Mutating an antibody Fv against a Bacteroidota RNA-binding protein

The starting design is an antibody Fv of 233 residues. Its target is an RNA-binding protein from an unclassified Bacteroidota, and the sequence used may be just one domain of it.

Target: MRRSNTQPISAILKLVFSDLNIEKKLKEVELMNSWEEVTGKFIAAKTKNMYIKNKVLYVSIESSVMRNELILLREGLINRLNEKCGQEVITGIVIR

Starting design: VH: EVQLVESGGSVVQPGRALRLSCAASGITISDYHMYWVRQAPGKGLEWLGVIYAGSGSTYYADSVKGRFTISRDNSKNTLYLQMNSLRIEDTAVYYCAKAAYGIGPFDNYEDVWGQGTTVTVSS VL: QSVLTQPRSVSGSPGQSVTISCTGTSSDVGDLDFLSWYQQHPGKAPKFMIYDASKRASGVPDRFSGSKSGNTASLIISGLQAEDEADYYCSSVDDDFVQVFGGGTQLTVL

Residues are numbered sequentially along each chain, not by an antibody scheme. Binder residues are marked VH or VL. Every structure and every change in binding described here is a computed prediction, and none has been measured.

The Fv sits across two largely helical stretches of the target. On one, target Phe42 is surrounded by VH Tyr101 and by VL Phe34, Val93 and Phe97, while target Lys41 and Lys46 form salt bridges with VL Asp52 and Asp95. On the other, target Glu69 lies against VH Tyr52 and takes hydrogen bonds from VH Ser55 and Ser57. CDR-H3 spans the two, with VH Ile103 touching target Ile43, Glu69 and Leu73. Each step mutates the best design so far, called the parent, and is compared with it.

Step 1. VH S55A removes a CDR-H2 hydroxyl that hydrogen-bonds to target Glu69. The mutation is predicted to be neutral, and the parent stays. The alanine only grazes target Leu72. This hydrogen bond seems dispensable here, perhaps because water can satisfy the glutamate about as well.

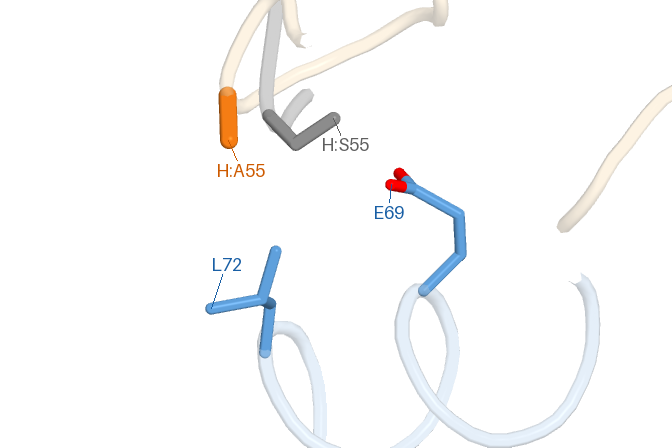
VH S55A near target Glu69 and Leu72, with the old side chain in gray, the new one in orange and target residues in blue. Here and below, any dashes link polar atoms that lie close in one sampled model; the text counts only contacts that most of the models share.

Step 2. VH G54L adds a side chain next door, where the glycine has no steady contact with the target. The variant is predicted to bind more tightly and becomes the parent. The leucine lies against target Glu69, Leu72 and Leu73, and its backbone hydrogen-bonds to Glu69. VH His33 and the backbone of VH Ser55 now engage that glutamate too. The likely benefit is that leucine covers a hydrophobic patch of helix while the loop's backbone settles around the charge.

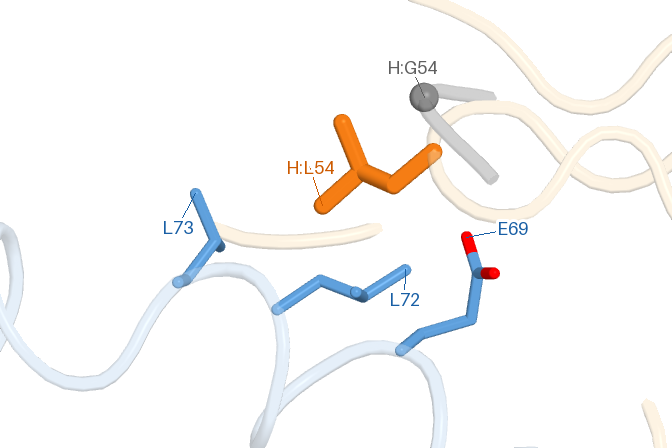
VH G54L with target Glu69, Leu72 and Leu73, the old binder laid onto the new pose.

Step 3. VH Y52D replaces a CDR-H2 ring that rests on target Val65. It scores far below the parent and is dropped. The aspartate puts a negative charge close to target Glu69. VH Tyr59 takes over the Val65 contact, and VH Tyr109 loses touch with target Lys41. Repulsion between the acids probably adds to the cost of losing a large, uncharged side chain.

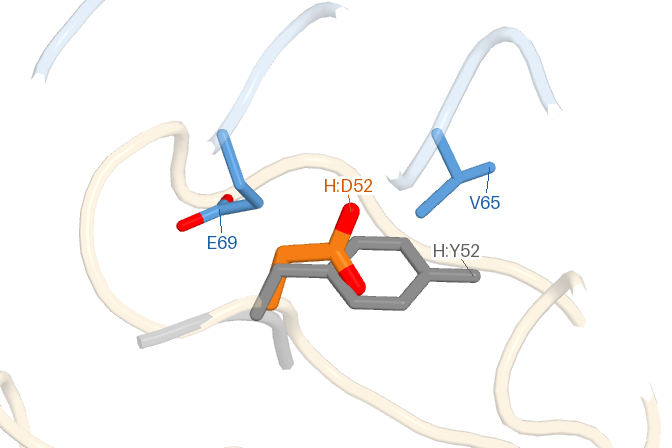
VH Y52D with target Val65 and Glu69.

Step 4. VH I103V + P105L alters CDR-H3, where the isoleucine touches target Ile43, Glu69 and Leu73, and the proline only brushes target Val38 and Arg80. The result is a predicted gain, and both mutations are carried forward. VH Val103 keeps Glu69 and Leu73. VH Leu105 spreads over target Leu73, Gly76, Leu77 and Arg80, and its backbone hydrogen-bonds to Arg80 and to the backbone of Val38. Lost along the way are a backbone bond from VH Gly104 to target Thr39 and the salt bridge from VL Asp52 to target Lys41. Better coverage of the helix is a plausible reason, but neither mutation is tested alone.

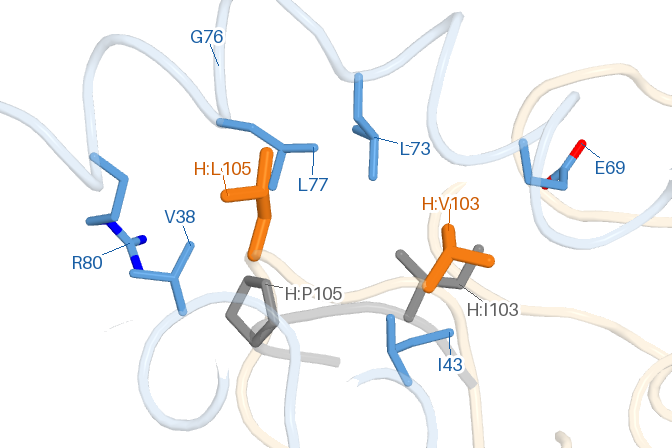
VH I103V + P105L with target Val38, Ile43, Glu69, Leu73, Gly76, Leu77 and Arg80.

Step 5. VH H33S shrinks a CDR-H1 residue that leans on target Glu69. Predicted binding is essentially unchanged, so the histidine stays. The serine makes no lasting contact, which suggests that the ring adds little to what CDR-H2 already provides around the glutamate.

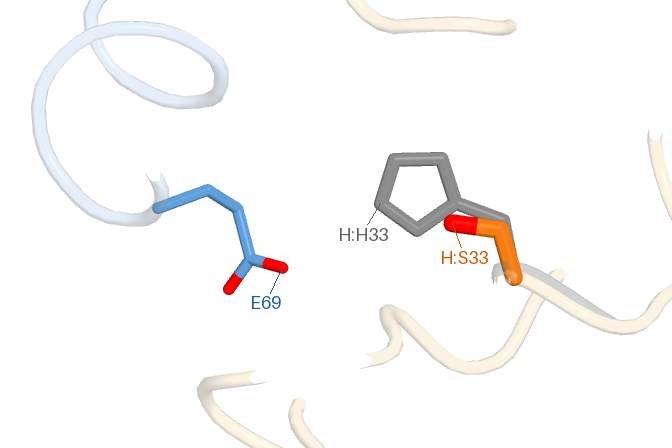
VH H33S with target Glu69.

Step 6. VH Y52L + G104R changes the tyrosine lying on target Val65 and Glu69, along with a glycine in faint contact with target Val38, Thr39, Ile43 and Leu73. The pair scores level with the parent and is not kept. VH Leu52 still touches Glu69, VH Tyr59 picks up Val65, and VH Ala53 loses its backbone bond to Glu69. The arginine hardly engages the target. An uncharged, hydrophobic residue may be enough at VH 52, though the two mutations could be offsetting each other.

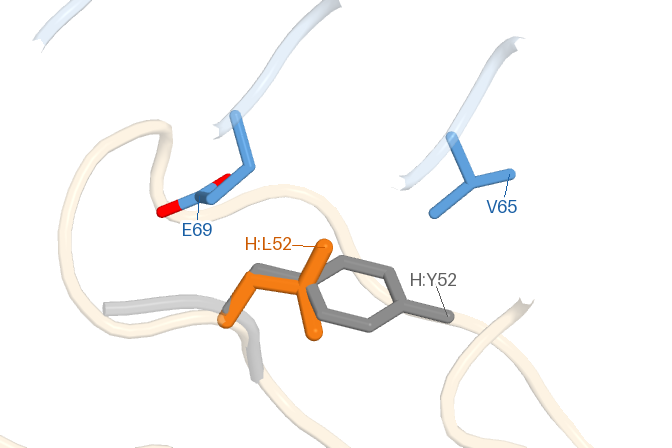
VH Y52L with target Val65 and Glu69.

Step 7. VH L105M swaps the leucine that covers target Leu73, Gly76, Leu77 and Arg80 and makes backbone bonds to Val38 and Arg80. No real change in binding is predicted, and the leucine remains. Methionine retains only its packing against Arg80. The contacts do not explain why so much can go at so little cost, and they caution against crediting step 4 to the leucine alone.

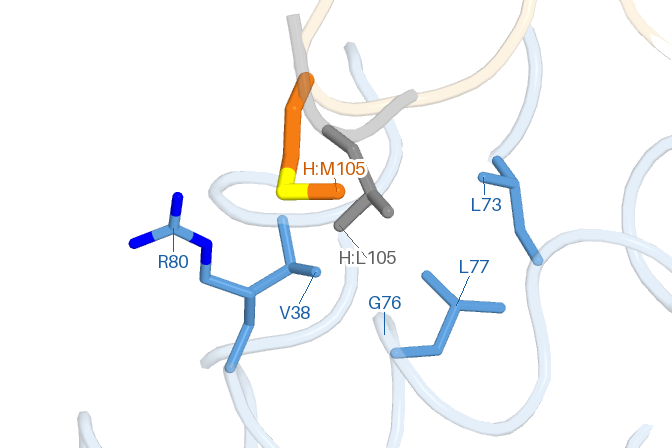
VH L105M with target Val38, Leu73, Gly76, Leu77 and Arg80.

Step 8. VL D95Y replaces a CDR-L3 aspartate that lies against target Lys46, forms a salt bridge with it, and bonds through its backbone to target Ser63. This variant is expected to be a weaker binder and is set aside. Tyrosine keeps the packing and the backbone bond but cannot pair with the charge. VL Asp52 regains target Lys41, while VH Tyr52 loses target Glu69 and VH Leu105 loses target Gly76 and Leu77. The missing salt bridge is the simplest explanation, although the VH shifts may contribute.

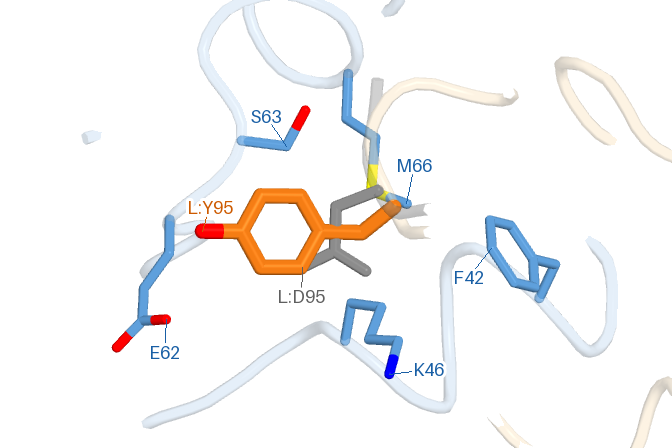
VL D95Y with target Phe42, Lys46, Glu62, Ser63 and Met66.

Step 9. VH S55D changes a serine that now hydrogen-bonds to target Glu69 through both backbone and side chain. A large loss is predicted, and the serine is retained. The aspartate finds a hydrogen bond to target Asn68 but sits close to Glu69, and VH Tyr52 and Ala53 both lose their hold on that glutamate. Since alanine is tolerated on the starting design, the trouble is probably the added negative charge more than the missing hydroxyl.

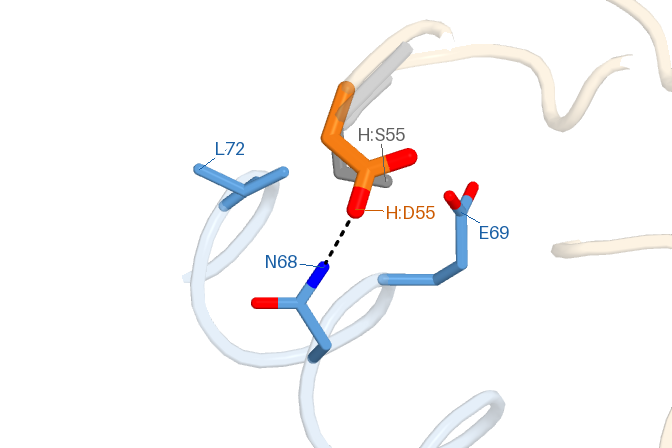
VH S55D with target Asn68, Glu69 and Leu72.

Step 10. VL F97L trims a CDR-L3 ring that touches target Phe42, Val65 and Met66. The mutation is predicted to be deleterious and goes no further. Leucine reaches Phe42 and Met66 but not Val65. Elsewhere, VH Tyr52 gains target Met66 and VL Asp52 pairs with target Lys41, but VL Asp95 comes near the like charge of target Glu62, and VH Leu105 slips off target Gly76 and Leu77. The smaller side chain appears to fill the space between the helices less well.

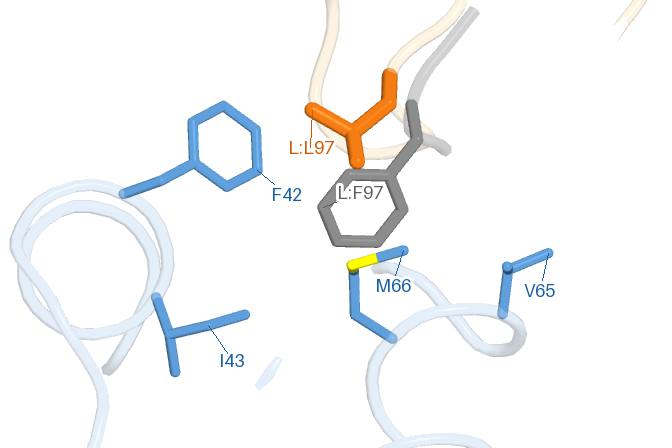
VL F97L with target Phe42, Ile43, Val65 and Met66.

Step 11. VH Y101M + VL D95W replaces a ring lying on target Phe42 together with the aspartate that engages target Lys46 and Ser63. The variant is predicted to bind much more weakly, and neither mutation is kept. Its placement on the target is too uncertain for new contacts to be read. Giving up an aromatic contact and a salt bridge together could account for the loss, but the blame cannot be divided.

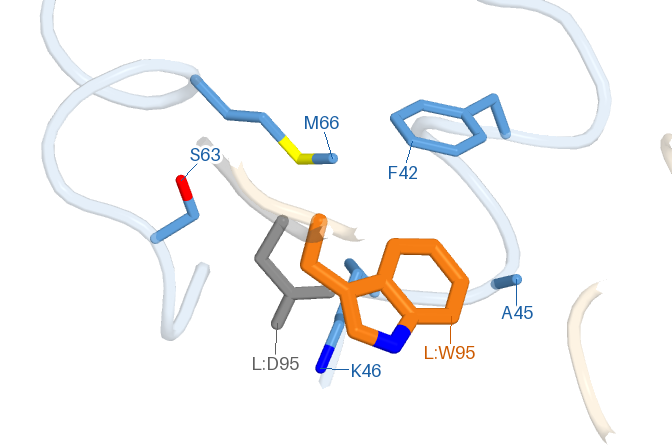
VL D95W with target Phe42, Ala45, Lys46, Ser63 and Met66.

Step 12. VH D107Y changes a CDR-H3 aspartate that touches target Gly40 and the backbone of Lys41 and Phe42 in the starting design, but has no steady target contact in the parent. The variant scores above the parent and replaces it. The tyrosine makes no steady contact either, so the interface offers no direct explanation. An effect on the shape or charge of the loop is possible.

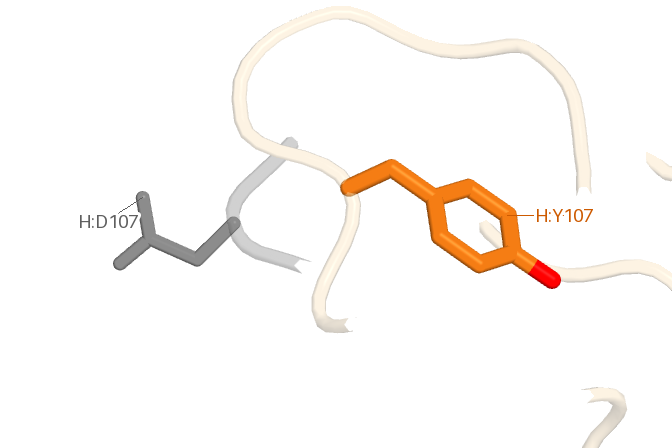
VH D107Y, with no target residue close enough to be drawn.

Step 13. VL F34L replaces the CDR-L1 ring that lies across target Lys41, Phe42 and Ala45. The predicted loss is large, and the phenylalanine stays. The variant cannot be placed reliably on the target. A broad, flat ring may cover this stretch of helix in a way that a branched aliphatic side chain cannot.

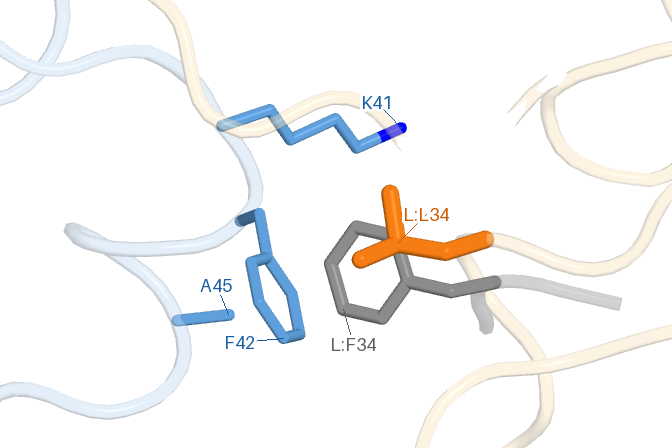
VL F34L with target Lys41, Phe42 and Ala45.

Step 14. VL F97H returns to the ring that touches target Phe42, Val65 and Met66. This one is expected to be a much weaker binder and is discarded. Histidine holds only Val65. VH Ala53 loses its backbone bond to target Glu69, and VH Val103 loses target Glu69 and Leu70. Read alongside step 10, this suggests that the site needs both bulk and hydrophobicity, with a polar ring a poorer substitute than leucine.

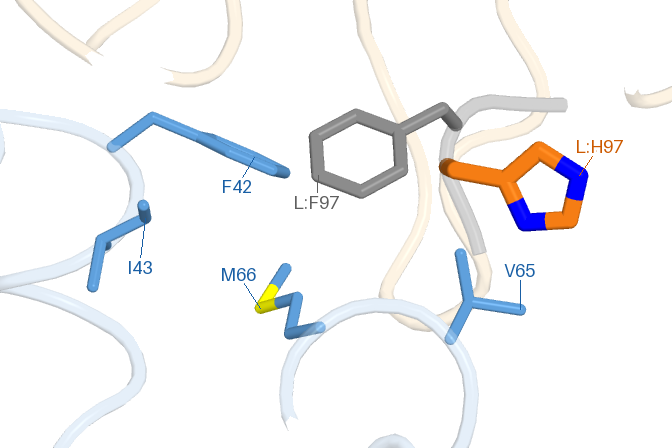
VL F97H with target Phe42, Ile43, Val65 and Met66.

Step 15. VL D94W puts a large ring in place of a CDR-L3 aspartate that only skims target Phe42. It is predicted to be strongly deleterious, so the parent stands. No dependable model of the complex emerges, and the aspartate's slight contact does not explain the loss. It may help shape the loop, or tryptophan may simply not fit.

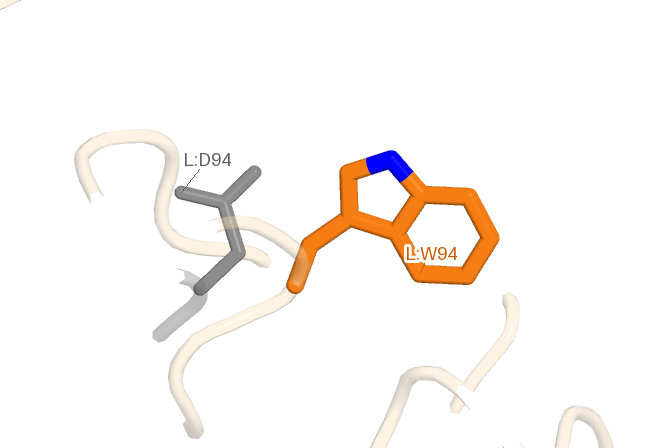
VL D94W, with no target residue close enough to be drawn.

Step 16. VH Y52K puts a positive charge where the tyrosine rests on target Val65 and Glu69. The variant scores far below the parent and is not adopted. Its position on the target is uncertain, so there is no evidence of a salt bridge to Glu69. With aspartate also costly, and leucine tolerated as part of a pair, this position seems to favor uncharged packing over a charge of either sign.

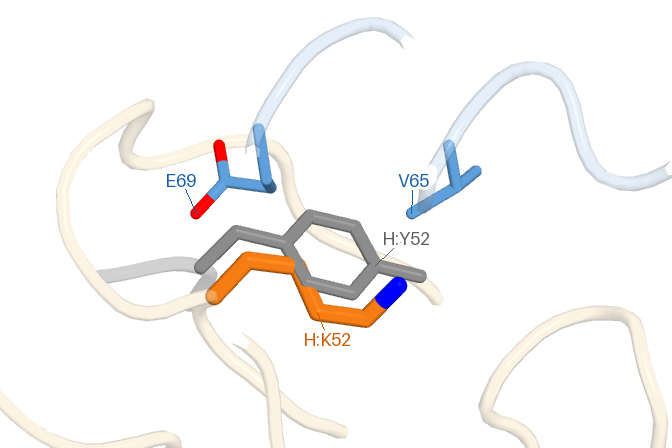
VH Y52K with target Val65 and Glu69, the variant laid onto the earlier design's pose.

Step 17. VL D96H replaces an aspartate that hydrogen-bonds to target Ser63 and touches target Val65. The prediction is neutral, and the parent is unchanged. Histidine keeps the Val65 contact without the hydrogen bond, and VL Asp95 gains a contact with target Met66. The position appears less demanding than its neighbors in the loop.

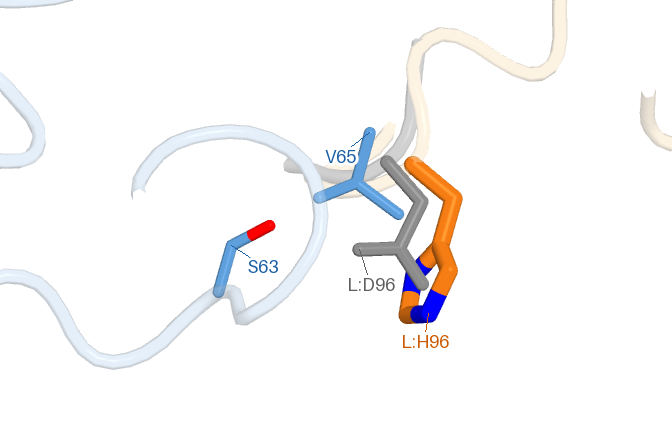
VL D96H with target Ser63 and Val65.

The best design overall is the one from step 12, carrying VH G54L + I103V + P105L + D107Y with VL unchanged. It is predicted to bind far more tightly than the starting design, and its interface is modelled with confidence.

Final design: VH: EVQLVESGGSVVQPGRALRLSCAASGITISDYHMYWVRQAPGKGLEWLGVIYALSGSTYYADSVKGRFTISRDNSKNTLYLQMNSLRIEDTAVYYCAKAAYGVGLFYNYEDVWGQGTTVTVSS VL: QSVLTQPRSVSGSPGQSVTISCTGTSSDVGDLDFLSWYQQHPGKAPKFMIYDASKRASGVPDRFSGSKSGNTASLIISGLQAEDEADYYCSSVDDDFVQVFGGGTQLTVL

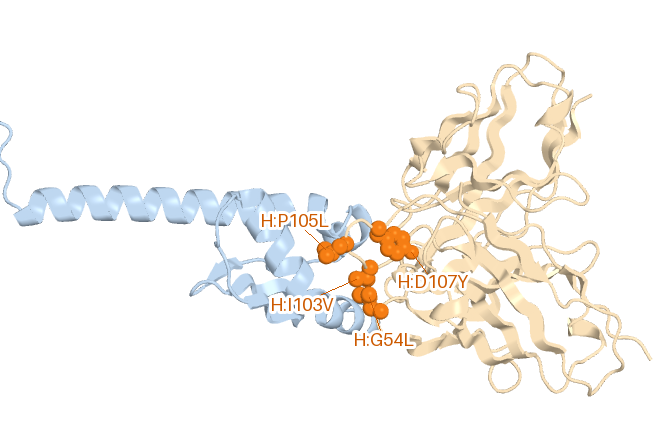
The final complex, with the target in pale blue, the binder in pale orange and the side chains that differ from the start as orange spheres.

The predictions favor a binder that surrounds target Phe42 with aromatic rings. Phenylalanine is preferred at VL 34 and at VL 97, which also reaches target Val65 and Met66. VH Tyr101 completes the group, though it is never mutated alone. Beside this cluster, target Lys46 favors an acidic partner at VL 95, joined in the final model by VL Asp31.

On the other helix, the predictions favor backbone hydrogen bonds from VH 53 to 55 to target Glu69, a bulky uncharged residue at VH 52, and leucine at VH 54 over target Leu72 and Leu73. Valine at VH 103 paired with leucine or methionine at VH 105 suits the surface running toward target Arg80. Tyrosine is favored over aspartate at VH 107, for reasons the contacts leave open.

The changes to avoid are an acid at VH 52 or 55 beside target Glu69, lysine at VH 52, smaller or more polar residues at VL 34 and 97, tryptophan at VL 94, and loss of the charge at VL 95. There appears to be more freedom at VH 33 and VL 96, whose substitutions leave predicted binding about where it was.